User: How can an antibody grip a surface where acidic side chains sit beside an exposed strand edge and a hydrophobic patch? The target is a ubiquitin-like domain-containing protein from Actinomycetes.

Target: MSNAPDQQSEPGKPDQPGSTLEVTVLSPRHPDPVPFSFPNAMTVGEAAQIVADAFGYAPGTPTFKNAAGEVLDRGKPLRGEHVRDGDVLEFVDVGGGV

Starting antibody Fv: VH: QVQLQESGPGLVKPSETLSLTCTVSGGSVSSRDYSWGWIRQPPGKGLEWIGSIDYSGRTSYNPSLKSRVTISVDTSKNQFSLKMNSMTAADTAVYYCARRPRGSRGSPGDVPSSAFYYWGQGTLVTVSS VL: QSALTQPPSVSGAPGQRVAISCTGSSANIGAVISVHWYQQLPRTAPKLLIYGNSKRPSGVPDRFSGSQSGTSASLVITGLQPEDEADYFCQSYDISRDRQVFGTGTKVTVL

Structure prediction before any mutation:
């Protein structure tokens, strides 16, 4: 059995349980910050879409801003944008939530 | 090291207003990094979130209690408070104050998540005539 | 309905494995919103045991583990010890009701 990042996981067995990034999302639509546990390999765009769906935003191309105010690249994994456990991300509703 | 301490009356008459205060030491109620909450537990029962307040004074309340709950902050005393109107015997519970980070790591010994890591010891409030 | 559902009690002998389920909905656990777990010893405040579904705060033994799948979460205690006898609560956020929600609680009894 290998936990290496290659694609050699056994058929029919789940990936490692609990491999998630703990991210707190800020949104103008909800009074409390909301914690999400995104799967570790998830892209920024996929995570932002989960948040958009949960918060009831119309279809669009959502993303996040990090604490430094930088807009994250939807095409990259959260890890590839250097998102770490405990990061606070601001939800950005681009093109759908006007 | 942050510490939270509840204070207020242990006995309240039916229909009266409960007033509890949480005194914070080792941290600041005006910190942008935290949300401050009230949670209660009837004897032998589970936990119920009452509401929370953040650094900007923005509140969030359990909808089942919202009509009779007010949470406020006194930055000069480093406290936040709970008022609950129209108390009944069903409101008899241990009342806790707790801190929840916005997800930042804040102080050493906190967790990198919006979870209630620091709790007060709790105070029993009995509603009895 | 505003609570996450847990079994009222589970029991095991010392050294055994017990599991506690926490059943939510698409408005909380099923929306990928984090699940936290608290241990409450008699007459004490709750203690954070697991955050972010599966992560342990410093000082929590690795015999405590958590997981999430679909609309449910699970806390597992392996190598059960007498001091694990306590009440356990899950907690999440319900987006449709804008509220923190706790589970109904599970008493763990060590036989």

Expert: It has to match charge, backbone hydrogen bonding and shape together. All structures and outcomes here are model predictions, untested by experiment. H: and L: mark the antibody's heavy and light chains, target residues have no prefix, and numbering is sequential along each chain.

User: Take H:Pro112 to Arg with L:Lys55 to Arg. The proline rests on Asp85 and pairs backbones with Gly86; the lysine hydrogen-bonds to Thr20's backbone and forms a salt bridge with Asp85. True or false: this variant and the starting design bind about equally?

Expert: False; predicted binding is far worse, and no reliable pose emerges. Proline may brace CDR-H3, or arginine may fit poorly where lysine sat.

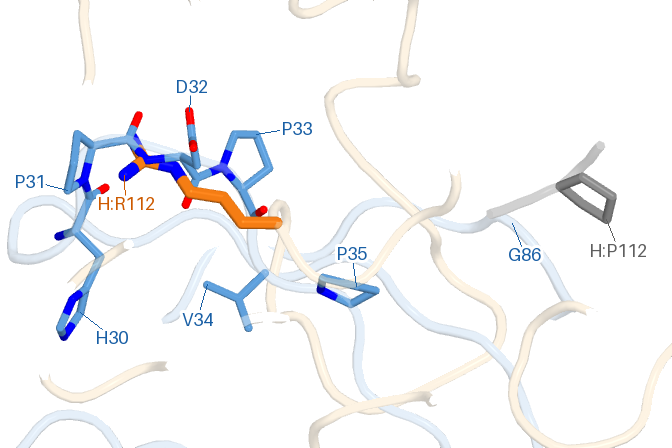
H:Pro112 to Arg, overlaid on the earlier pose with Pro35 and Gly86; old side chains are gray, new ones orange and target residues blue. The close-ups each come from a single predicted structure, whose polar contacts are dashed; the description keeps to bonds found in a majority of the models.

User: Does binding survive H:Gly106 to Asp with L:Val32 to Gly? The glycine has no steady contact; the valine touches Ile50 and pairs backbones with Ser37.

Expert: Yes, and it is predicted to improve, making this the running best. L:Gly32 keeps the backbone bond, which needs no side chain, while H:Asp106 only grazes Met1. These contacts don't explain the gain.

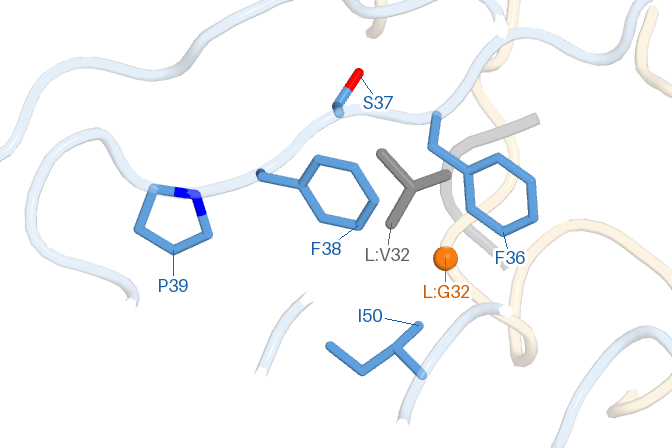
L:Val32 to Gly near Ser37 and Ile50.

User: Do H:Arg105 to Gly, L:Ala31 to Ile and L:Ser34 to Ala together weaken or strengthen association? The arginine bridges to Asp87 beside Arg84; the alanine brushes Phe36, Ile50 and Ala54; the serine hydrogen-bonds to Glu22, Pro35 and Ser37.

Expert: They weaken it greatly in the model, leaving no dependable pose. Losing the salt bridge may contribute, but no mutation can be singled out.

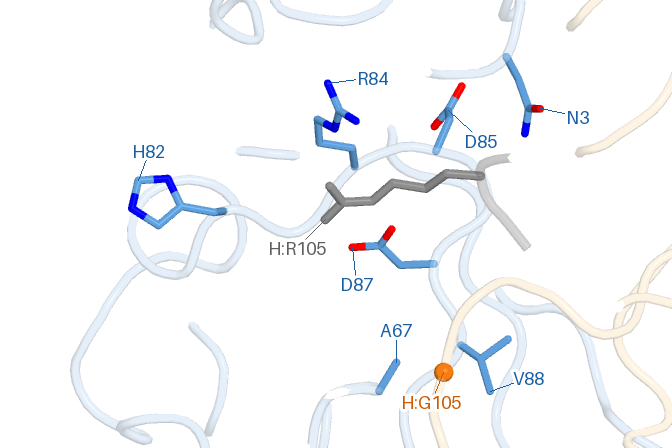
H:Arg105 to Gly, overlaid on the earlier pose near Arg84 and Asp87.

User: What is your best estimate for H:Arg105 to Thr with L:Ser34 to Trp, replacing those same arginine and serine contacts?

Expert: Much weaker binding, by this estimate, with the pose again uncertain. Threonine cannot form the salt bridge, and tryptophan is probably too bulky so close to the target's strand.

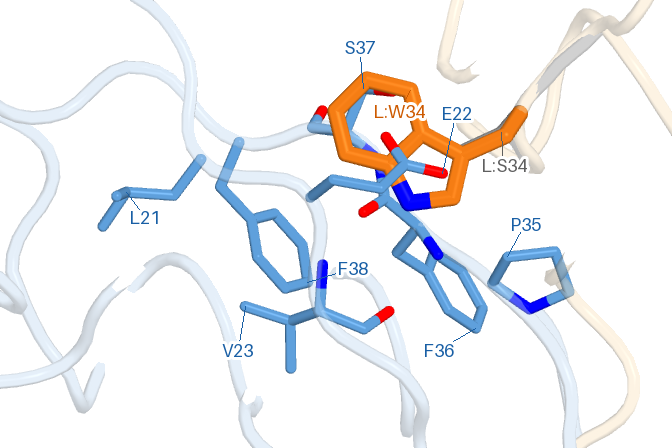
L:Ser34 to Trp, overlaid on the earlier pose near Glu22, Pro35 and Ser37.

User: Consider H:Ser60 to Tyr, L:His36 to Arg and L:Ser54 to Asp. H:Ser60 grazes Pro31 and Asp32, L:His36 grazes Glu22 and Pro35, and L:Ser54 has no steady partner. True or false: the variant matches the running best?

Expert: False; it is predicted to bind better, and all three carry forward. H:Tyr60 lies against Pro31 and Asp32, L:Arg36 meets Pro35, and L:Asp54 skims Asp15 and Thr20. H:Arg58 also reaches Pro31. Larger side chains plausibly turn glancing contacts into real packing.

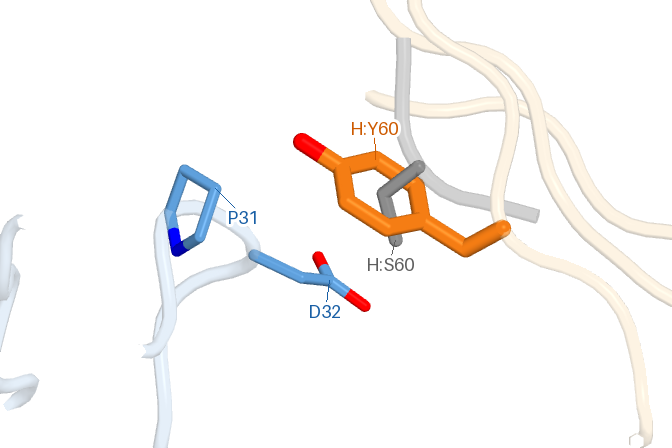
H:Ser60 to Tyr beside Pro31 and Asp32.

User: Does binding stay intact with H:Pro112 to Thr and L:Ile95 to Pro? The proline now just brushes Glu22 and Gly86; the isoleucine sits against Ala54 and Phe55.

Expert: No, predicted binding drops sharply, and no pose is trustworthy. Removing one proline and adding another could distort both CDR3 loops.

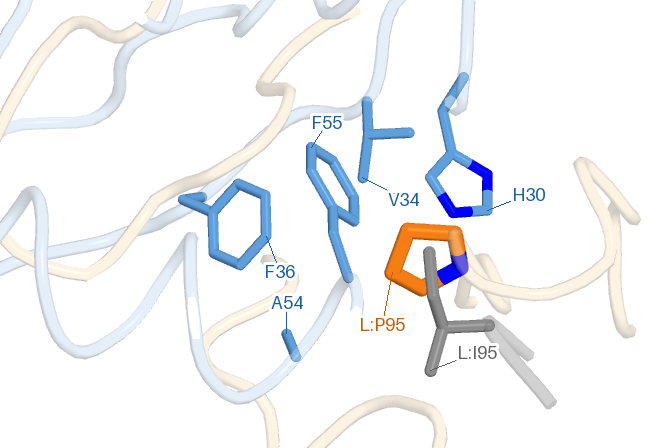
L:Ile95 to Pro, overlaid on the earlier pose near Ala54 and Phe55.

User: Does H:Tyr60 to His with L:Asp54 to Tyr weaken or strengthen association? The old residues cover Pro31 and Asp32, and skim Asp15 and Thr20, respectively.

Expert: It is predicted to weaken it greatly. H:His60 hydrogen-bonds to Asp32 and L:Tyr54 to Thr20, but the antibody shifts, breaking the bonds from H:Ser113 to Glu22 and L:Ser34 to Pro35. The new bonds apparently cannot compensate.

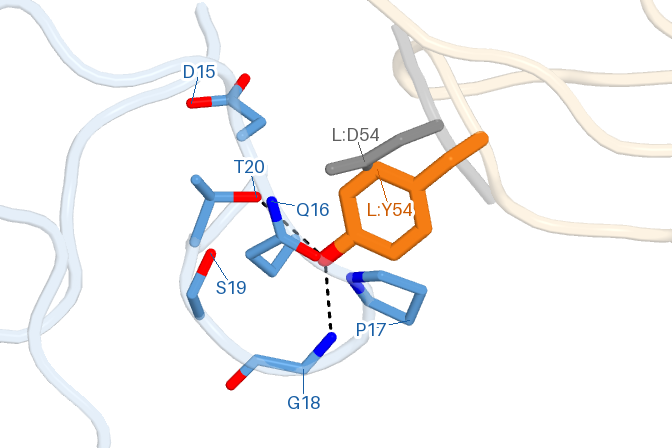
L:Asp54 to Tyr near Asp15 and Thr20.

User: Your estimate for H:Ser104 to Thr with L:Gly32 to Val? The serine hydrogen-bonds to Gly86's backbone, and the glycine to Ser37's.

Expert: Binding is about preserved, by this estimate, and the running best stays. In a shifted pose, H:Thr104 loses its bonds, while L:Val32 keeps its own and reaches Phe38 and Ile50. Loss and gain may cancel.

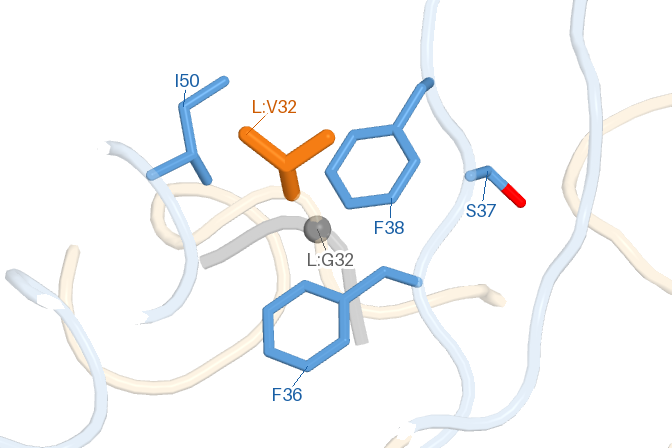
L:Gly32 to Val near Ser37, Phe38 and Ile50.

User: Take L:Ser34 to Ala with L:Ile95 to Leu. The serine bonds to Glu22, Pro35 and Ser37; the isoleucine touches Ala54 and Phe55. True or false: binding is about equal to the running best?

Expert: False; modelled binding improves, and both mutations are kept. The pose adjusts, with L:Ala34 still against Glu22 and backbone-paired with Pro35, so the hydroxyl appears dispensable. L:Leu95 adds His30, perhaps fitting that patch better, and H:Arg58 gains a hydrogen bond to Pro31's backbone.

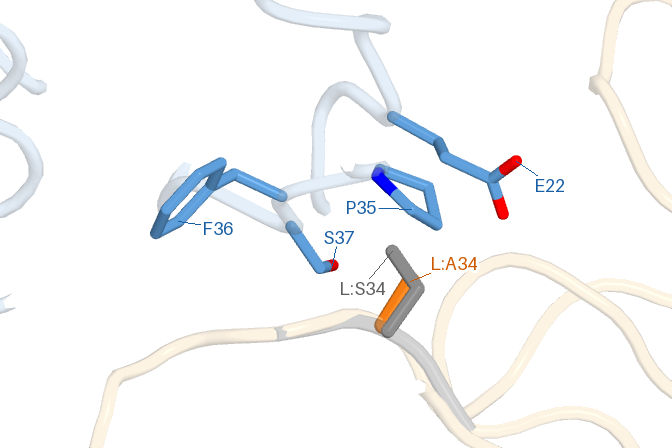
L:Ser34 to Ala beside Glu22, Pro35 and Ser37.

User: Does binding survive H:Arg105 to Asn with L:Tyr93 to Leu? The arginine bridges to Asp87; the tyrosine contacts His30 and Val34 and hydrogen-bonds to Asp32.

Expert: No, it is predicted to weaken. The antibody moves, H:Asn105 meets Ala67, and L:Leu93 retains only Val34. Salt bridges form elsewhere, to Glu10 and Asp32, but seemingly cannot replace the lost contacts.

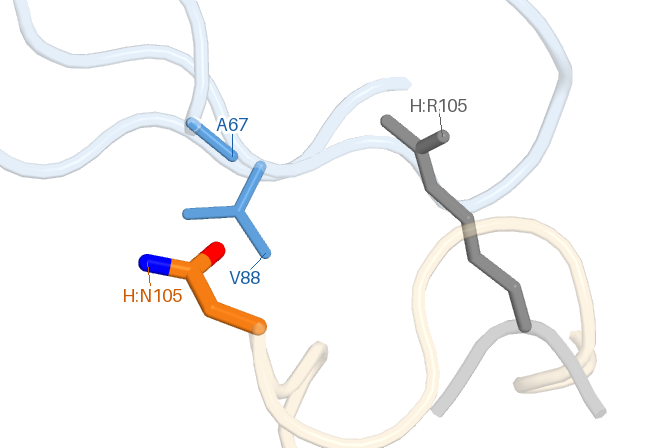
H:Arg105 to Asn near Ala67 and Val88, with the old binder overlaid on the new pose.

User: Do H:Ser113 to Asp and H:Ala115 to Asp weaken or strengthen association? The serine hydrogen-bonds to Glu22, which the alanine grazes.

Expert: They weaken it greatly, according to the prediction. Neither aspartate finds a steady partner, and the shifted pose loses the bond from H:Pro112 to Gly86. Repulsion from Glu22 is the likely cause.

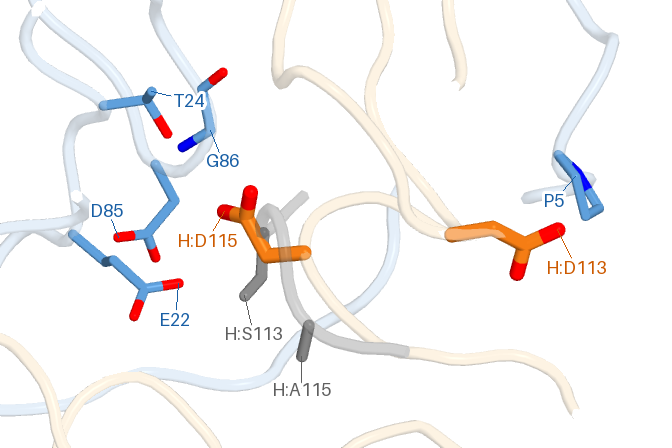
H:Ser113 to Asp and H:Ala115 to Asp near Glu22 and Asp85, with the old binder overlaid on the new pose.

User: How would you estimate H:Ser113 to Gly with L:Arg56 to Phe? The serine bonds to Glu22; the arginine has no steady contact.

Expert: Weaker binding, by this estimate. H:Gly113 only skims Glu22, L:Phe56 finds no partner, and the pose drifts. The missing hydroxyl plausibly matters, though it is not changed alone.

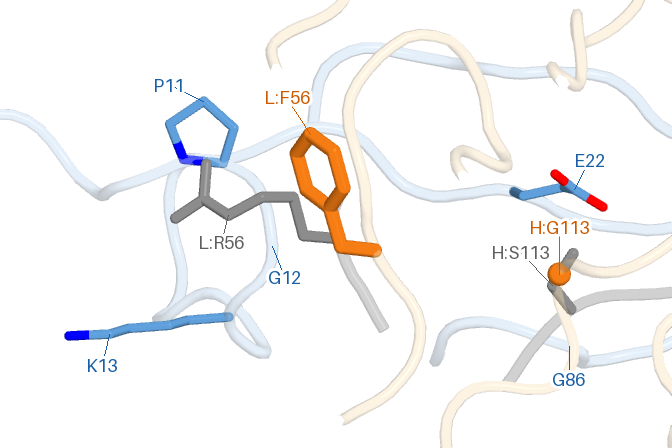
H:Ser113 to Gly and L:Arg56 to Phe, shown with Pro11 and Glu22.

User: Consider H:Arg58 to Tyr, H:Gly103 to Ser and L:Arg56 to Leu. H:Arg58 bonds to Pro31, H:Gly103 brushes Gly86 and Val88, and L:Arg56 has no steady partner. True or false: the variant equals the running best?

Expert: False; computed binding is far worse. H:Tyr58 loses Pro31, while the other positions' contacts are unchanged. That loss may be responsible, as may removing two positive charges against an acidic target.

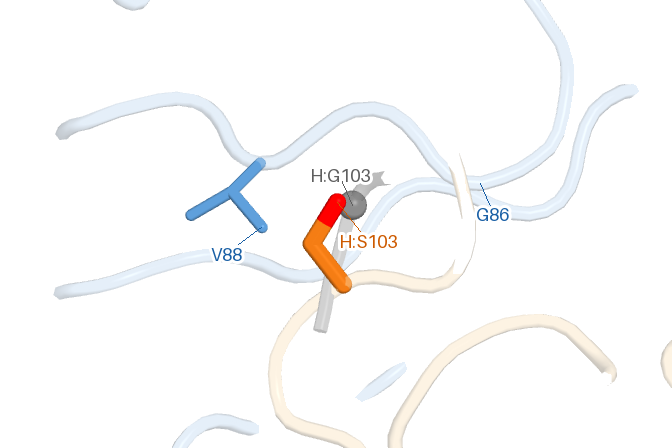
H:Gly103 to Ser near Gly86 and Val88.

User: Does binding hold with L:Pro57 to Gly and L:Leu95 to Val? The proline makes no steady contact; the leucine meets His30, Ala54 and Phe55.

Expert: No, predicted binding falls steeply. L:Val95 misses Ala54 and the pose shifts. Valine may be too short, while L:Gly57, still without a partner, could loosen its loop.

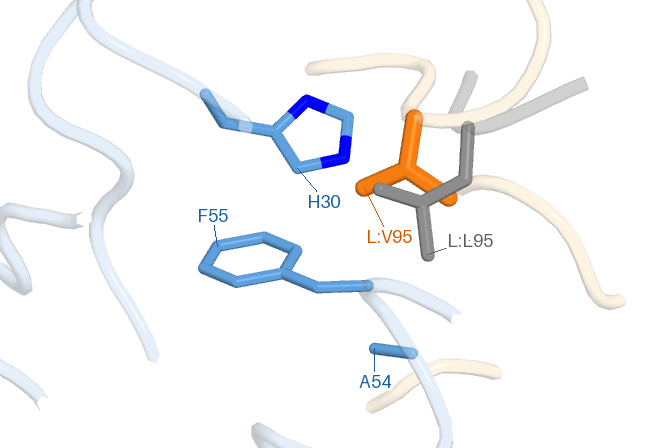
L:Leu95 to Val beside His30, Ala54 and Phe55.

User: Does H:Ala115 to Thr with L:Gly32 to Thr weaken or strengthen association? The alanine grazes Glu22; the glycine pairs backbones with Ser37.

Expert: It weakens it greatly in the model. L:Thr32 keeps its bond and reaches Ile50, but H:Thr115 has no steady contact, and the shifted pose separates H:Arg58 from Pro31's backbone. Since valine is tolerated at L:32, crowding at H:115 is a reasonable suspicion.

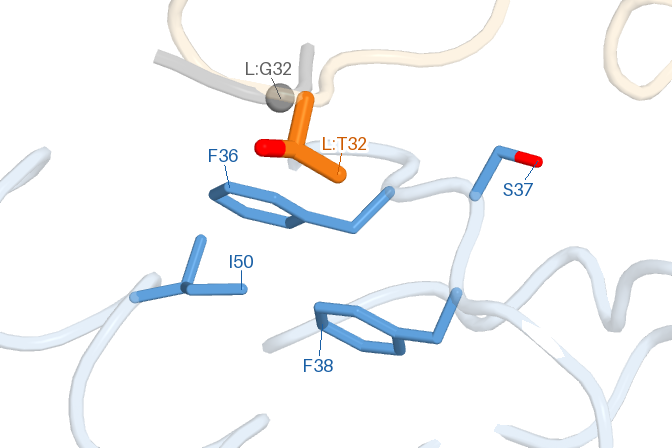
L:Gly32 to Thr near Ser37 and Ile50.

User: Which design is best overall, and what does this target want?

Expert: The variant that adds L:Ala34 and L:Leu95, retaining H:Tyr60, H:Asp106, L:Gly32, L:Arg36 and L:Asp54. It is predicted to bind far better than the start, with a confidently modelled interface.

Its sequence: VH: QVQLQESGPGLVKPSETLSLTCTVSGGSVSSRDYSWGWIRQPPGKGLEWIGSIDYSGRTYYNPSLKSRVTISVDTSKNQFSLKMNSMTAADTAVYYCARRPRGSRDSPGDVPSSAFYYWGQGTLVTVSS VL: QSALTQPPSVSGAPGQRVAISCTGSSANIGAGIAVRWYQQLPRTAPKLLIYGNDKRPSGVPDRFSGSQSGTSASLVITGLQPEDEADYFCQSYDLSRDRQVFGTGTKVTVL

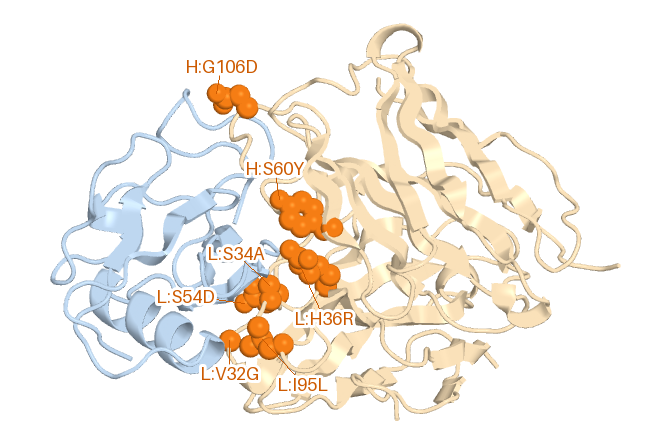
The final complex, with the target pale blue, the antibody pale orange and side chains changed from the start as orange spheres.

The predictions favor backbone pairing from L:32 and L:34 to Ser37 and Pro35, with a small side chain at L:34. They favor leucine at L:95 against His30, Ala54 and Phe55, and tyrosines at H:60 and L:93 around Asp32, with H:Arg58 holding Pro31. Acidic residues are best met by positive charges or hydrogen-bond donors: L:Arg36 and H:Ser113 at Glu22, L:Lys55 at Asp85, and H:Arg105 at Asp87.

Because mutations come in groups, individual preferences remain inferences. The predictions argue against acids facing Glu22, bulk at L:34 or H:115, shortening L:95, and replacing H:Pro112 or H:Arg105.